Engineer: The target is trehalose 6-phosphate phosphatase, with this sequence: MADLHSPLPSPPLLDDACALFLDVDGTLIDFAHTPEAVQLLPEVRDAIARLSERLGGAVALVSGRPLSQLDALFAPLLLPAAGLHGHELRSDAAARAAMPQDTSEWLHGLHKRAAALTHQHPGVLVEDKGVSVALHWRAQPLAGPDVLAFAQQEIAALSGYRLQPGDHVVEFVPEGSNKGLAVEQLMQQPAFAGRTPVFVGDDLTDEFGFQAANRLGGWSVLVGDRAQTDARFRVSGTAAVHAWLQRSAHTA

The starting minibinder is: MTVDEKIEITKKLIEILIFILEEMKESGLVSDEAIDFVDEMINSLEEILFLLLEERNEQERRRKQ

This is the structural model for those sequences.
């Protein structure tokens, strides 16, 4: 029985050939009680801005947050970004954010179609969590089969989302596989093309970003501890990411 | 048995068990342990229903490809 704990090494500093892909929550900022209460340290924003200039614009955010929240958090810095786990993609700072039109309209319509479900079953609660929606039926147990059937019908037409069942609840959550696609799409853009992609993230959804960076000849950095990971380097937490970014920003 | 037939049977079993659970609670004569057991059966059937619905979606997706 092999109980191997092979600690991953600390990452090297970024060089001028890299393209940097950053997750935000749990990577650049610690989790807060609410997402709206979280703030980015000015010195970290400044380090990212310097890196973006040094790398010719090849610095992108890849996050579960909508692009509007990323822009507010990073203001006045505007970066290429993939929001909603890749469902919103902005290929450069001058391009307008593009969320797939059918996905955006479908999410909006979900609330209307779920309202019909709650009309039929008054005890069903629709919880809008922003990037996710949860349907609860604890107050009306007979609704469970209808809620589950509704959710499965709706998810069939929605790319980039999955269902997460729970105790008297089913939730529409973003699928993290789109972070890998976002990396591949951004690497085709002029500012990124030909560079060595580097993905930094902390969450299971970031594993798809690690895989994409690795496949494209780059490397990847896990923030925190996880025994099973495709990342090739590791740092202990957000403070270590900040220090690494600051050191990389000052190296020429 | 088709996935649609399994779905319909599972829905009927859930409905029956919920009816039974309500009668057990209304009687006031049934132990909490027995009530919990029936509730766990309902939860298990809902997990099965979720998986069957997922399977049906996968079958439909393959036919459209």
């Amino acid at each position: 029985m092999a109980d191997l704990h092979s600690p991953l090494p600390s990452p090297p500093l970024l060089d001028d050939a890299c393209a940097l892909f950053l997750d935000v929550d749990g990577t650049l900022i610690d989790f807060a009680h609410t997402p709206e209460a979280v703030q980015l340290l000015p010195e970290v924003r400044d380090a990212i801005a310097r890196l973006s200039e040094r790398l010719g614009g090849a610095v992108a955010l890849v996050s579960g947050r909508p692009l509007s929240q990323l822009d507010a958090l990073f203001a006045p810095l505007l970066l290429p970004a993939a929001g909603l786990h890749g469902h919103e993609l902005r290929s450069d700072a001058a391009a307008r954010a593009a969320m797939p039109q059918d996905t955006s309209e479908w999410l909006h319509g979900l609330h209307k179609r779920a309202a019909a479900l709650t009309h039929q079953h008054p005890g069903v609660l629709v919880e809008d969590k922003g990037v996710s929606v949860a349907l609860h039926w604890r107050a009306q147990p007979l609704a469970g089969p209808d809620v589950l059937a509704f959710a499965q019908q709706e998810i069939a037409a929605l790319s980039g989302y999955r269902l997460q069942p729970g105790d008297h609840v089913v939730e529409f959550v973003p699928e993290g596989s789109n972070k890998g696609l976002a990396v591949e799409q951004l690497m085709q853009q002029p500012a990124f093309a030909g560079r060595t992609p580097v993905f930094v993230g902390d969450d299971l959804t970031d594993e798809f970003g690690f895989q994409a960076a690795n496949r494209l000849g780059g490397w990847s950095v896990l923030v925190g501890d996880r025994a099973q990971t495709d990342a090739r380097f590791r740092v202990s937490g957000t403070a270590a990411v900040h220090a690494w970014l600051q050191r990389s920003a000052h190296t020429a | 048995m088709t996935v649609d037939e399994k779905i319909e049977i599972t829905k009927k079993l859930i409905e029956i068990l919920i009816f039974i659970l309500e009668e057990m609670k209304e009687s006031g004569l049934v132990s909490d342990e027995a009530i919990d057991f029936v509730d766990e059966m309902i939860n298990s059937l809902e997990e099965i229903l979720f998986l069957l619905l997922e399977e049906r979606n996968e079958q439909e997706r393959r036919r459209k490809q």

Analyst: All structures and binding outcomes here are computed predictions, with no experimental measurement behind them.

Engineer: What does F50→A, in the binder's second helix, do?

Analyst: It is expected to reduce affinity sharply relative to the starting design, which stays the incumbent. F50 rests against target L163 and P165, and its backbone hydrogen-bonds to target Q152. With alanine, no reliable bound arrangement emerges, probably because a methyl group cannot cover the nonpolar surface that the ring does.

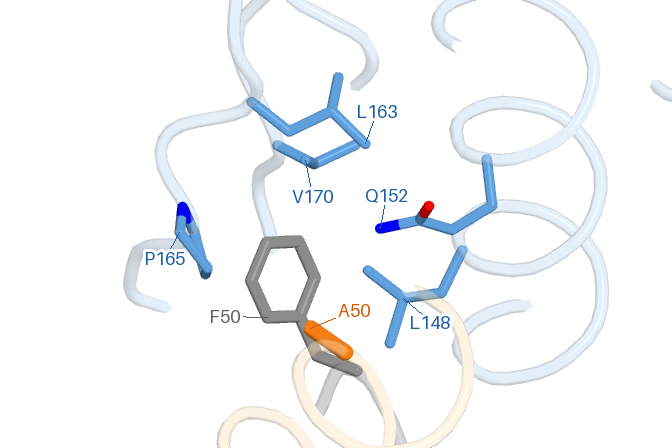
F50→A near target L148, Q152, L163, P165 and V170, with the old side chain gray, the new one orange and target residues blue. Here and below, any dashes link polar atoms that lie close in one sampled model; a bond that most other predictions lack is treated as absent in the text.

Engineer: What about I18→K, in the first helix?

Analyst: The predicted effect is strongly negative, so isoleucine stays. I18 lies against target P141 and L142, whereas the mutant cannot be placed on the target with confidence. A charged group likely pays too much for shedding its water beside this hydrophobic patch.

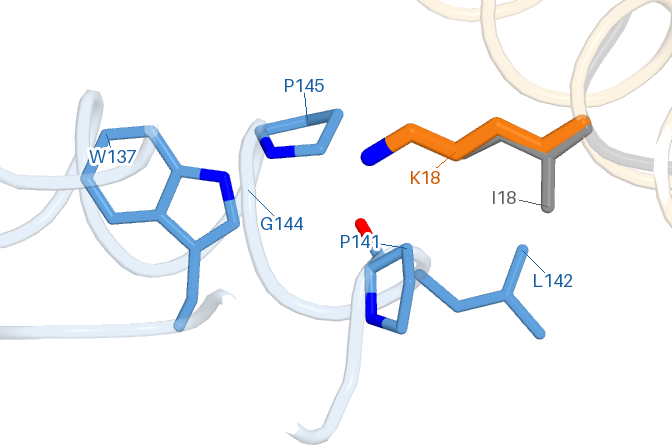
I18→K laid onto the incumbent's pose, near target P141, L142 and P145.

Engineer: How does a mutant combining E47→I and E54→A in the second helix fare?

Analyst: The pair is expected to enhance affinity, and this mutant becomes the incumbent. E47 has no lasting contact, but I47 meets target P165, whose nonpolar ring suits a branched hydrocarbon. Binder position 54 only grazes target Q152 before and after, while binder F50 gains packing against Q152. The added packing is a plausible cause, though neither substitution is tested alone.

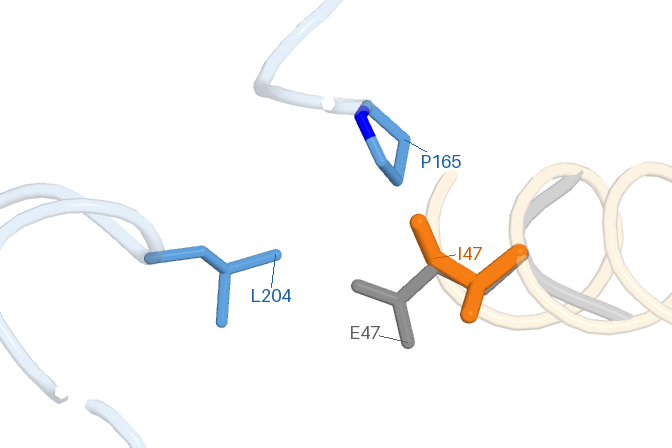
E47→I near target P165 and L204, with the earlier binder laid onto the new pose.

Engineer: And K11→F, in the first helix?

Analyst: That has a large negative predicted effect and is dropped. K11 just brushes target P145, and phenylalanine packs against both P145 and D146. However, binder E46 loses its hydrogen bond and packing with target W137, and binder I47 loses target P165. The bulky ring may shift the binder, gaining local contact at the second helix's expense.

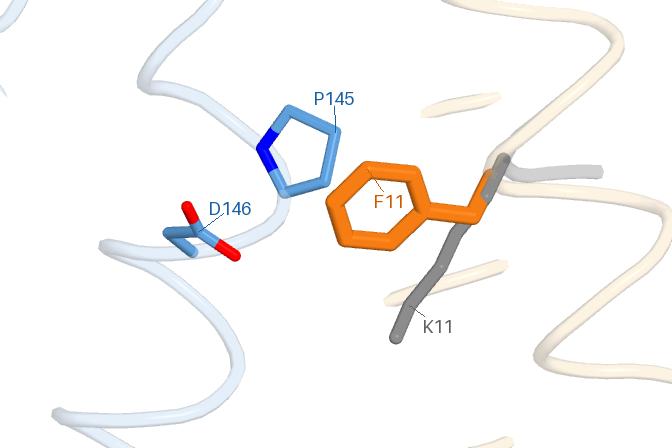
K11→F beside target P145 and D146.

Engineer: What happens with L53→T and N57→Y together, late in the second helix?

Analyst: They are expected to reduce affinity greatly, and the incumbent stands. L53 nestles against target L148, A149 and Q152, while N57 hydrogen-bonds to the backbone of Q152. The mutant has no dependable pose. Smaller, polar threonine could weaken the packing, and tyrosine could forfeit the hydrogen bond, but their effects cannot be separated here.

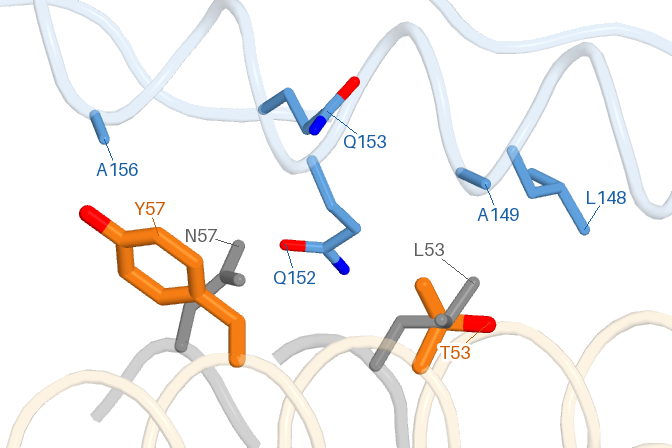
L53→T and N57→Y near target L148, A149, Q152, Q153 and A156.

Engineer: What is the prediction for F50→R?

Analyst: Strongly negative, so phenylalanine is retained. In the incumbent, F50 touches target L148, Q152, L163 and P165; with arginine, the binder's placement is uncertain. Since both small alanine and long, charged arginine fare badly, this site appears to need hydrophobic bulk.

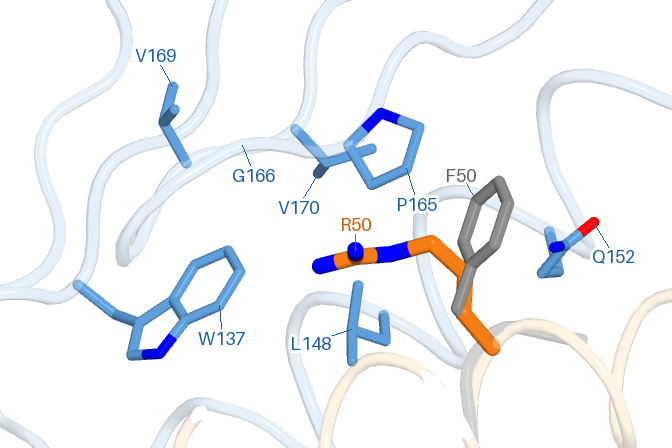
F50→R laid onto the incumbent's pose, near target W137, L148, Q152 and P165.

Engineer: How about E40→R, a charge reversal in the second helix?

Analyst: The predicted effect is positive, and R40 joins the incumbent. Neither side chain keeps up any contact with the target, although binder K11 now settles against target P145. A change in overall charge or helix behavior might contribute, but the contacts at position 40 do not explain the gain.

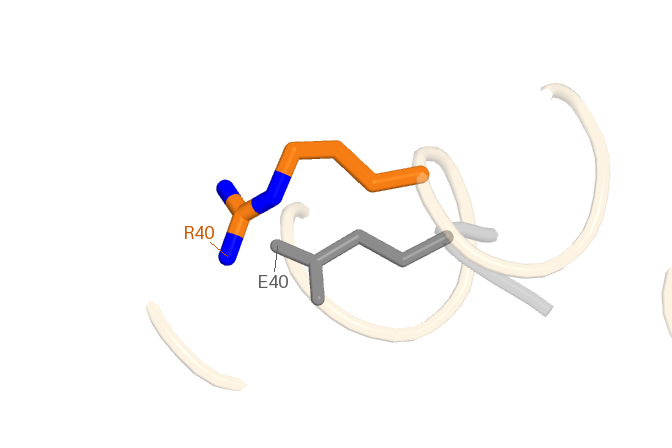
E40→R, with no target residue close enough to be drawn.

Engineer: What does the neighboring substitution D39→E do?

Analyst: It is expected to reduce affinity, so aspartate stays. D39 forms a salt bridge with target R138, despite lying near the like charge of target D167. Glutamate keeps the charge but has no stable partner. Its extra methylene probably carries the carboxylate out of position.

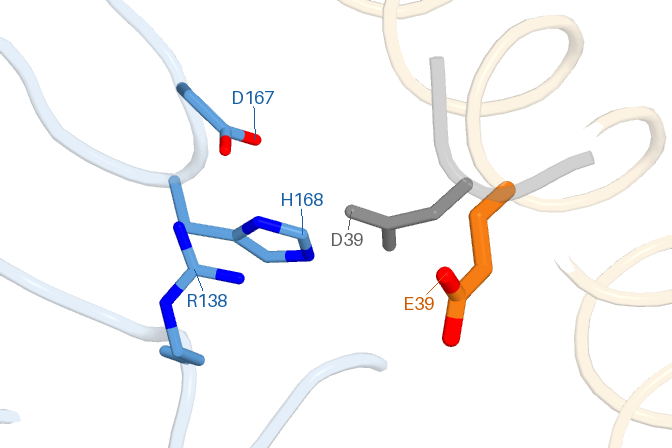
D39→E near target R138, D167 and H168.

Engineer: And L53→S?

Analyst: A large negative effect is predicted, leaving the incumbent in place. Leucine's packing against target L148, A149 and Q152 gives way to a complex with no trustworthy pose. Binder N57 is untouched this time, so a small polar residue at 53 is damaging by itself, presumably because it leaves that surface uncovered.

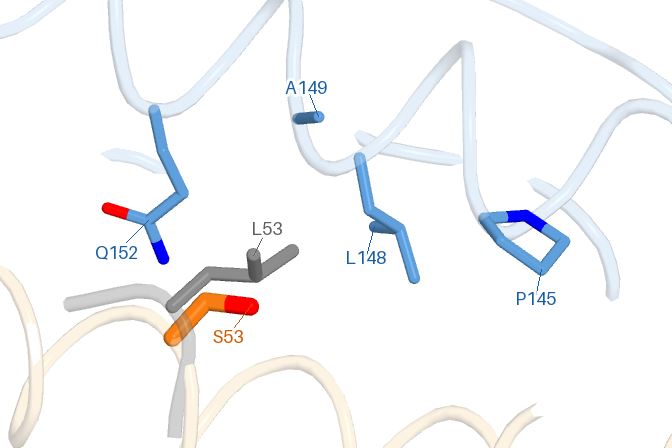
L53→S near target P145, L148, A149 and Q152.

Engineer: How does K11→Q compare with the incumbent?

Analyst: This mutant is expected to reduce affinity and is set aside. K11 now lies against target P145, which glutamine only skims. Lysine's long, flexible hydrocarbon stem may reach the proline better than glutamine does, without the disturbance seen with phenylalanine.

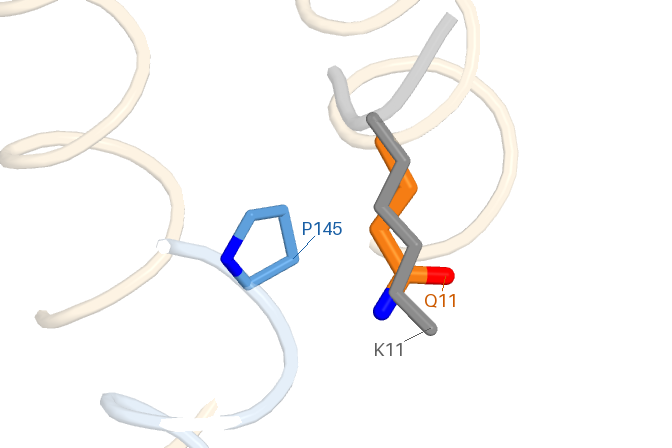
K11→Q beside target P145.

Engineer: What about E46→H, midway along the second helix?

Analyst: Histidine is expected to enhance affinity, making this the new incumbent. E46 hydrogen-bonds to target W137 and packs against W137 and L148. H46 keeps both interactions with W137 and trades L148 for target H168. Binder L49 picks up L148, and binder N43 gains packing against target D167. An imidazole plausibly suits these aromatic neighbors because it offers a flat ring that can still hydrogen-bond.

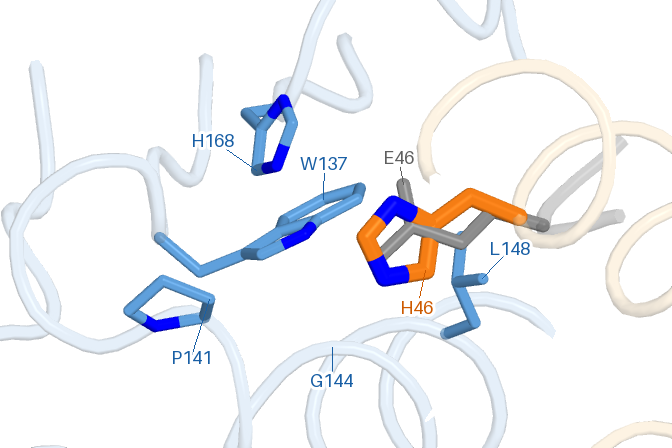
E46→H near target W137, L148 and H168.

Engineer: What comes of pairing L49→Y with F50→R?

Analyst: The predicted effect is heavily negative, and neither is kept. L49 sits against target P145 and L148, next to the patch under binder F50, and the mutant has no convincing bound arrangement. F50→R alone does similar harm in an earlier incumbent, so this says little about tyrosine at 49.

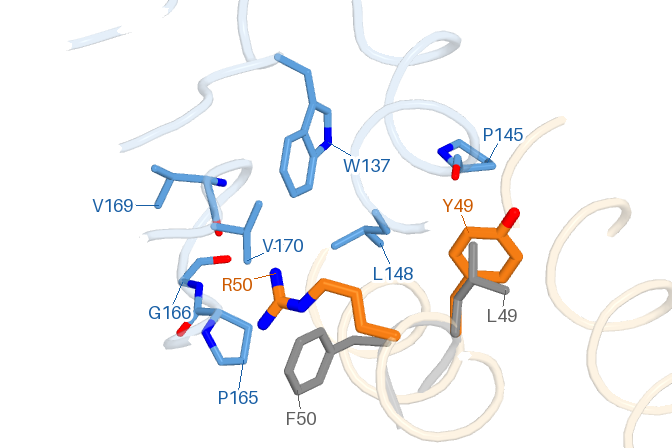
L49→Y and F50→R laid onto the incumbent's pose, near target W137, P145, L148 and P165.

Engineer: And A54→D?

Analyst: Predicted affinity is essentially unchanged, and the incumbent keeps alanine. Either residue makes only glancing contact with target Q152, which suggests that this position lies at the rim and can accommodate a small charged side chain.

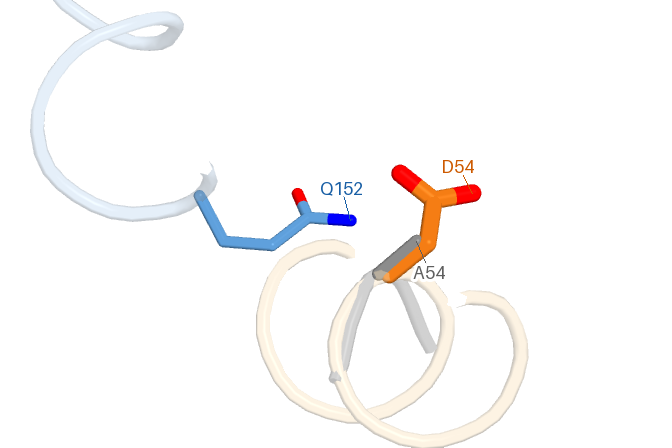
A54→D beside target Q152.

Engineer: How does H46→E with A54→Q fare?

Analyst: Together they are expected to reduce affinity, so the incumbent holds. Glutamate hydrogen-bonds to target W137 and H168 and still packs against W137, but the packing against H168 disappears, as does that of binder N43 against target D167. Q54, like alanine, hardly reaches target Q152. Losing histidine is the likelier cause, given the result of E46→H alone, though glutamine may contribute.

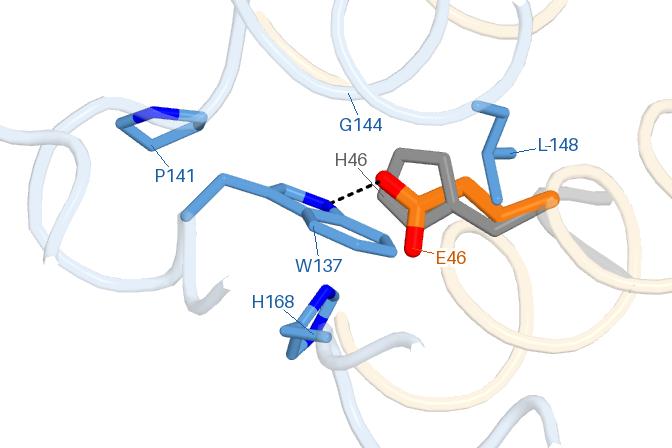
H46→E near target W137, L148 and H168.

Engineer: What does D39→T do?

Analyst: Its predicted effect is negative, and D39 is retained. Threonine loses the salt bridge to target R138 and finds no persistent contact, while binder N43 loses its hydrogen bond to the backbone of target H168. Taken with the glutamate mutant, this suggests that both charge and side-chain length matter here.

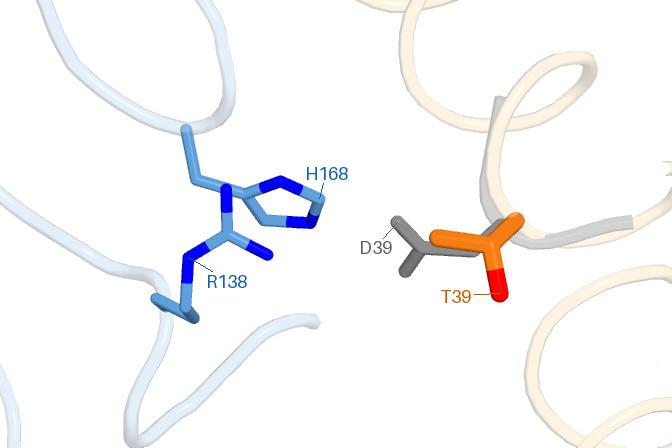
D39→T near target R138 and H168.

Engineer: Which design is best overall?

Analyst: The incumbent carrying E40→R, E46→H, E47→I and E54→A. Its interface is modelled with confidence, and the substitutions together are expected to enhance affinity greatly over the start. Its sequence is: MTVDEKIEITKKLIEILIFILEEMKESGLVSDEAIDFVDRMINSLHIILFLLLAERNEQERRRKQ

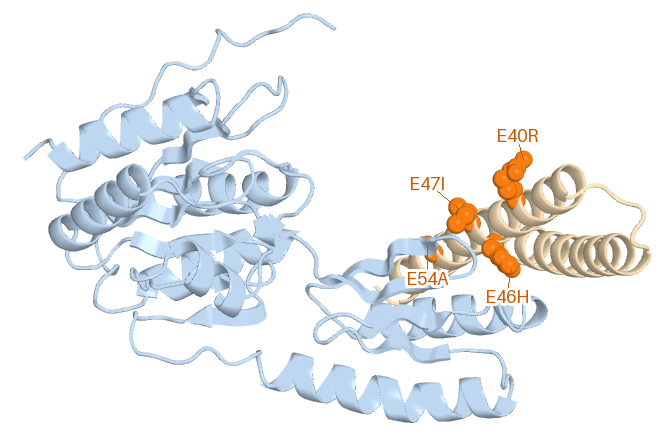
The final complex, with the target pale blue, the binder pale orange and side chains that differ from the start as orange spheres.

Engineer: What does this target want from a binder?

Analyst: The predictions favor a hydrophobic core: an aromatic ring at binder position 50 against target L148, Q152, L163 and P165, leucine at 53 against target L148, A149 and Q152, and isoleucine at 18 against target P141 and L142. Binder I47 and L49 extend that surface, and N57 hydrogen-bonds to the backbone of target Q152, although their individual contributions are not isolated.

Around the core, they favor histidine at 46 between target W137 and H168, a short acidic side chain at 39 for target R138, and lysine at 11 along target P145. Binder N43 adds contacts with target D167 and H168. Arginine at 40 is favored for unclear reasons, and 54 accepts alanine or aspartate about equally.

They argue against charge at 18, small or charged residues at 50, small polar residues at 53, and lengthening or neutralizing the acid at 39. They also disfavor glutamine or a bulky ring at 11, where the ring's extra local packing comes with lost contacts elsewhere.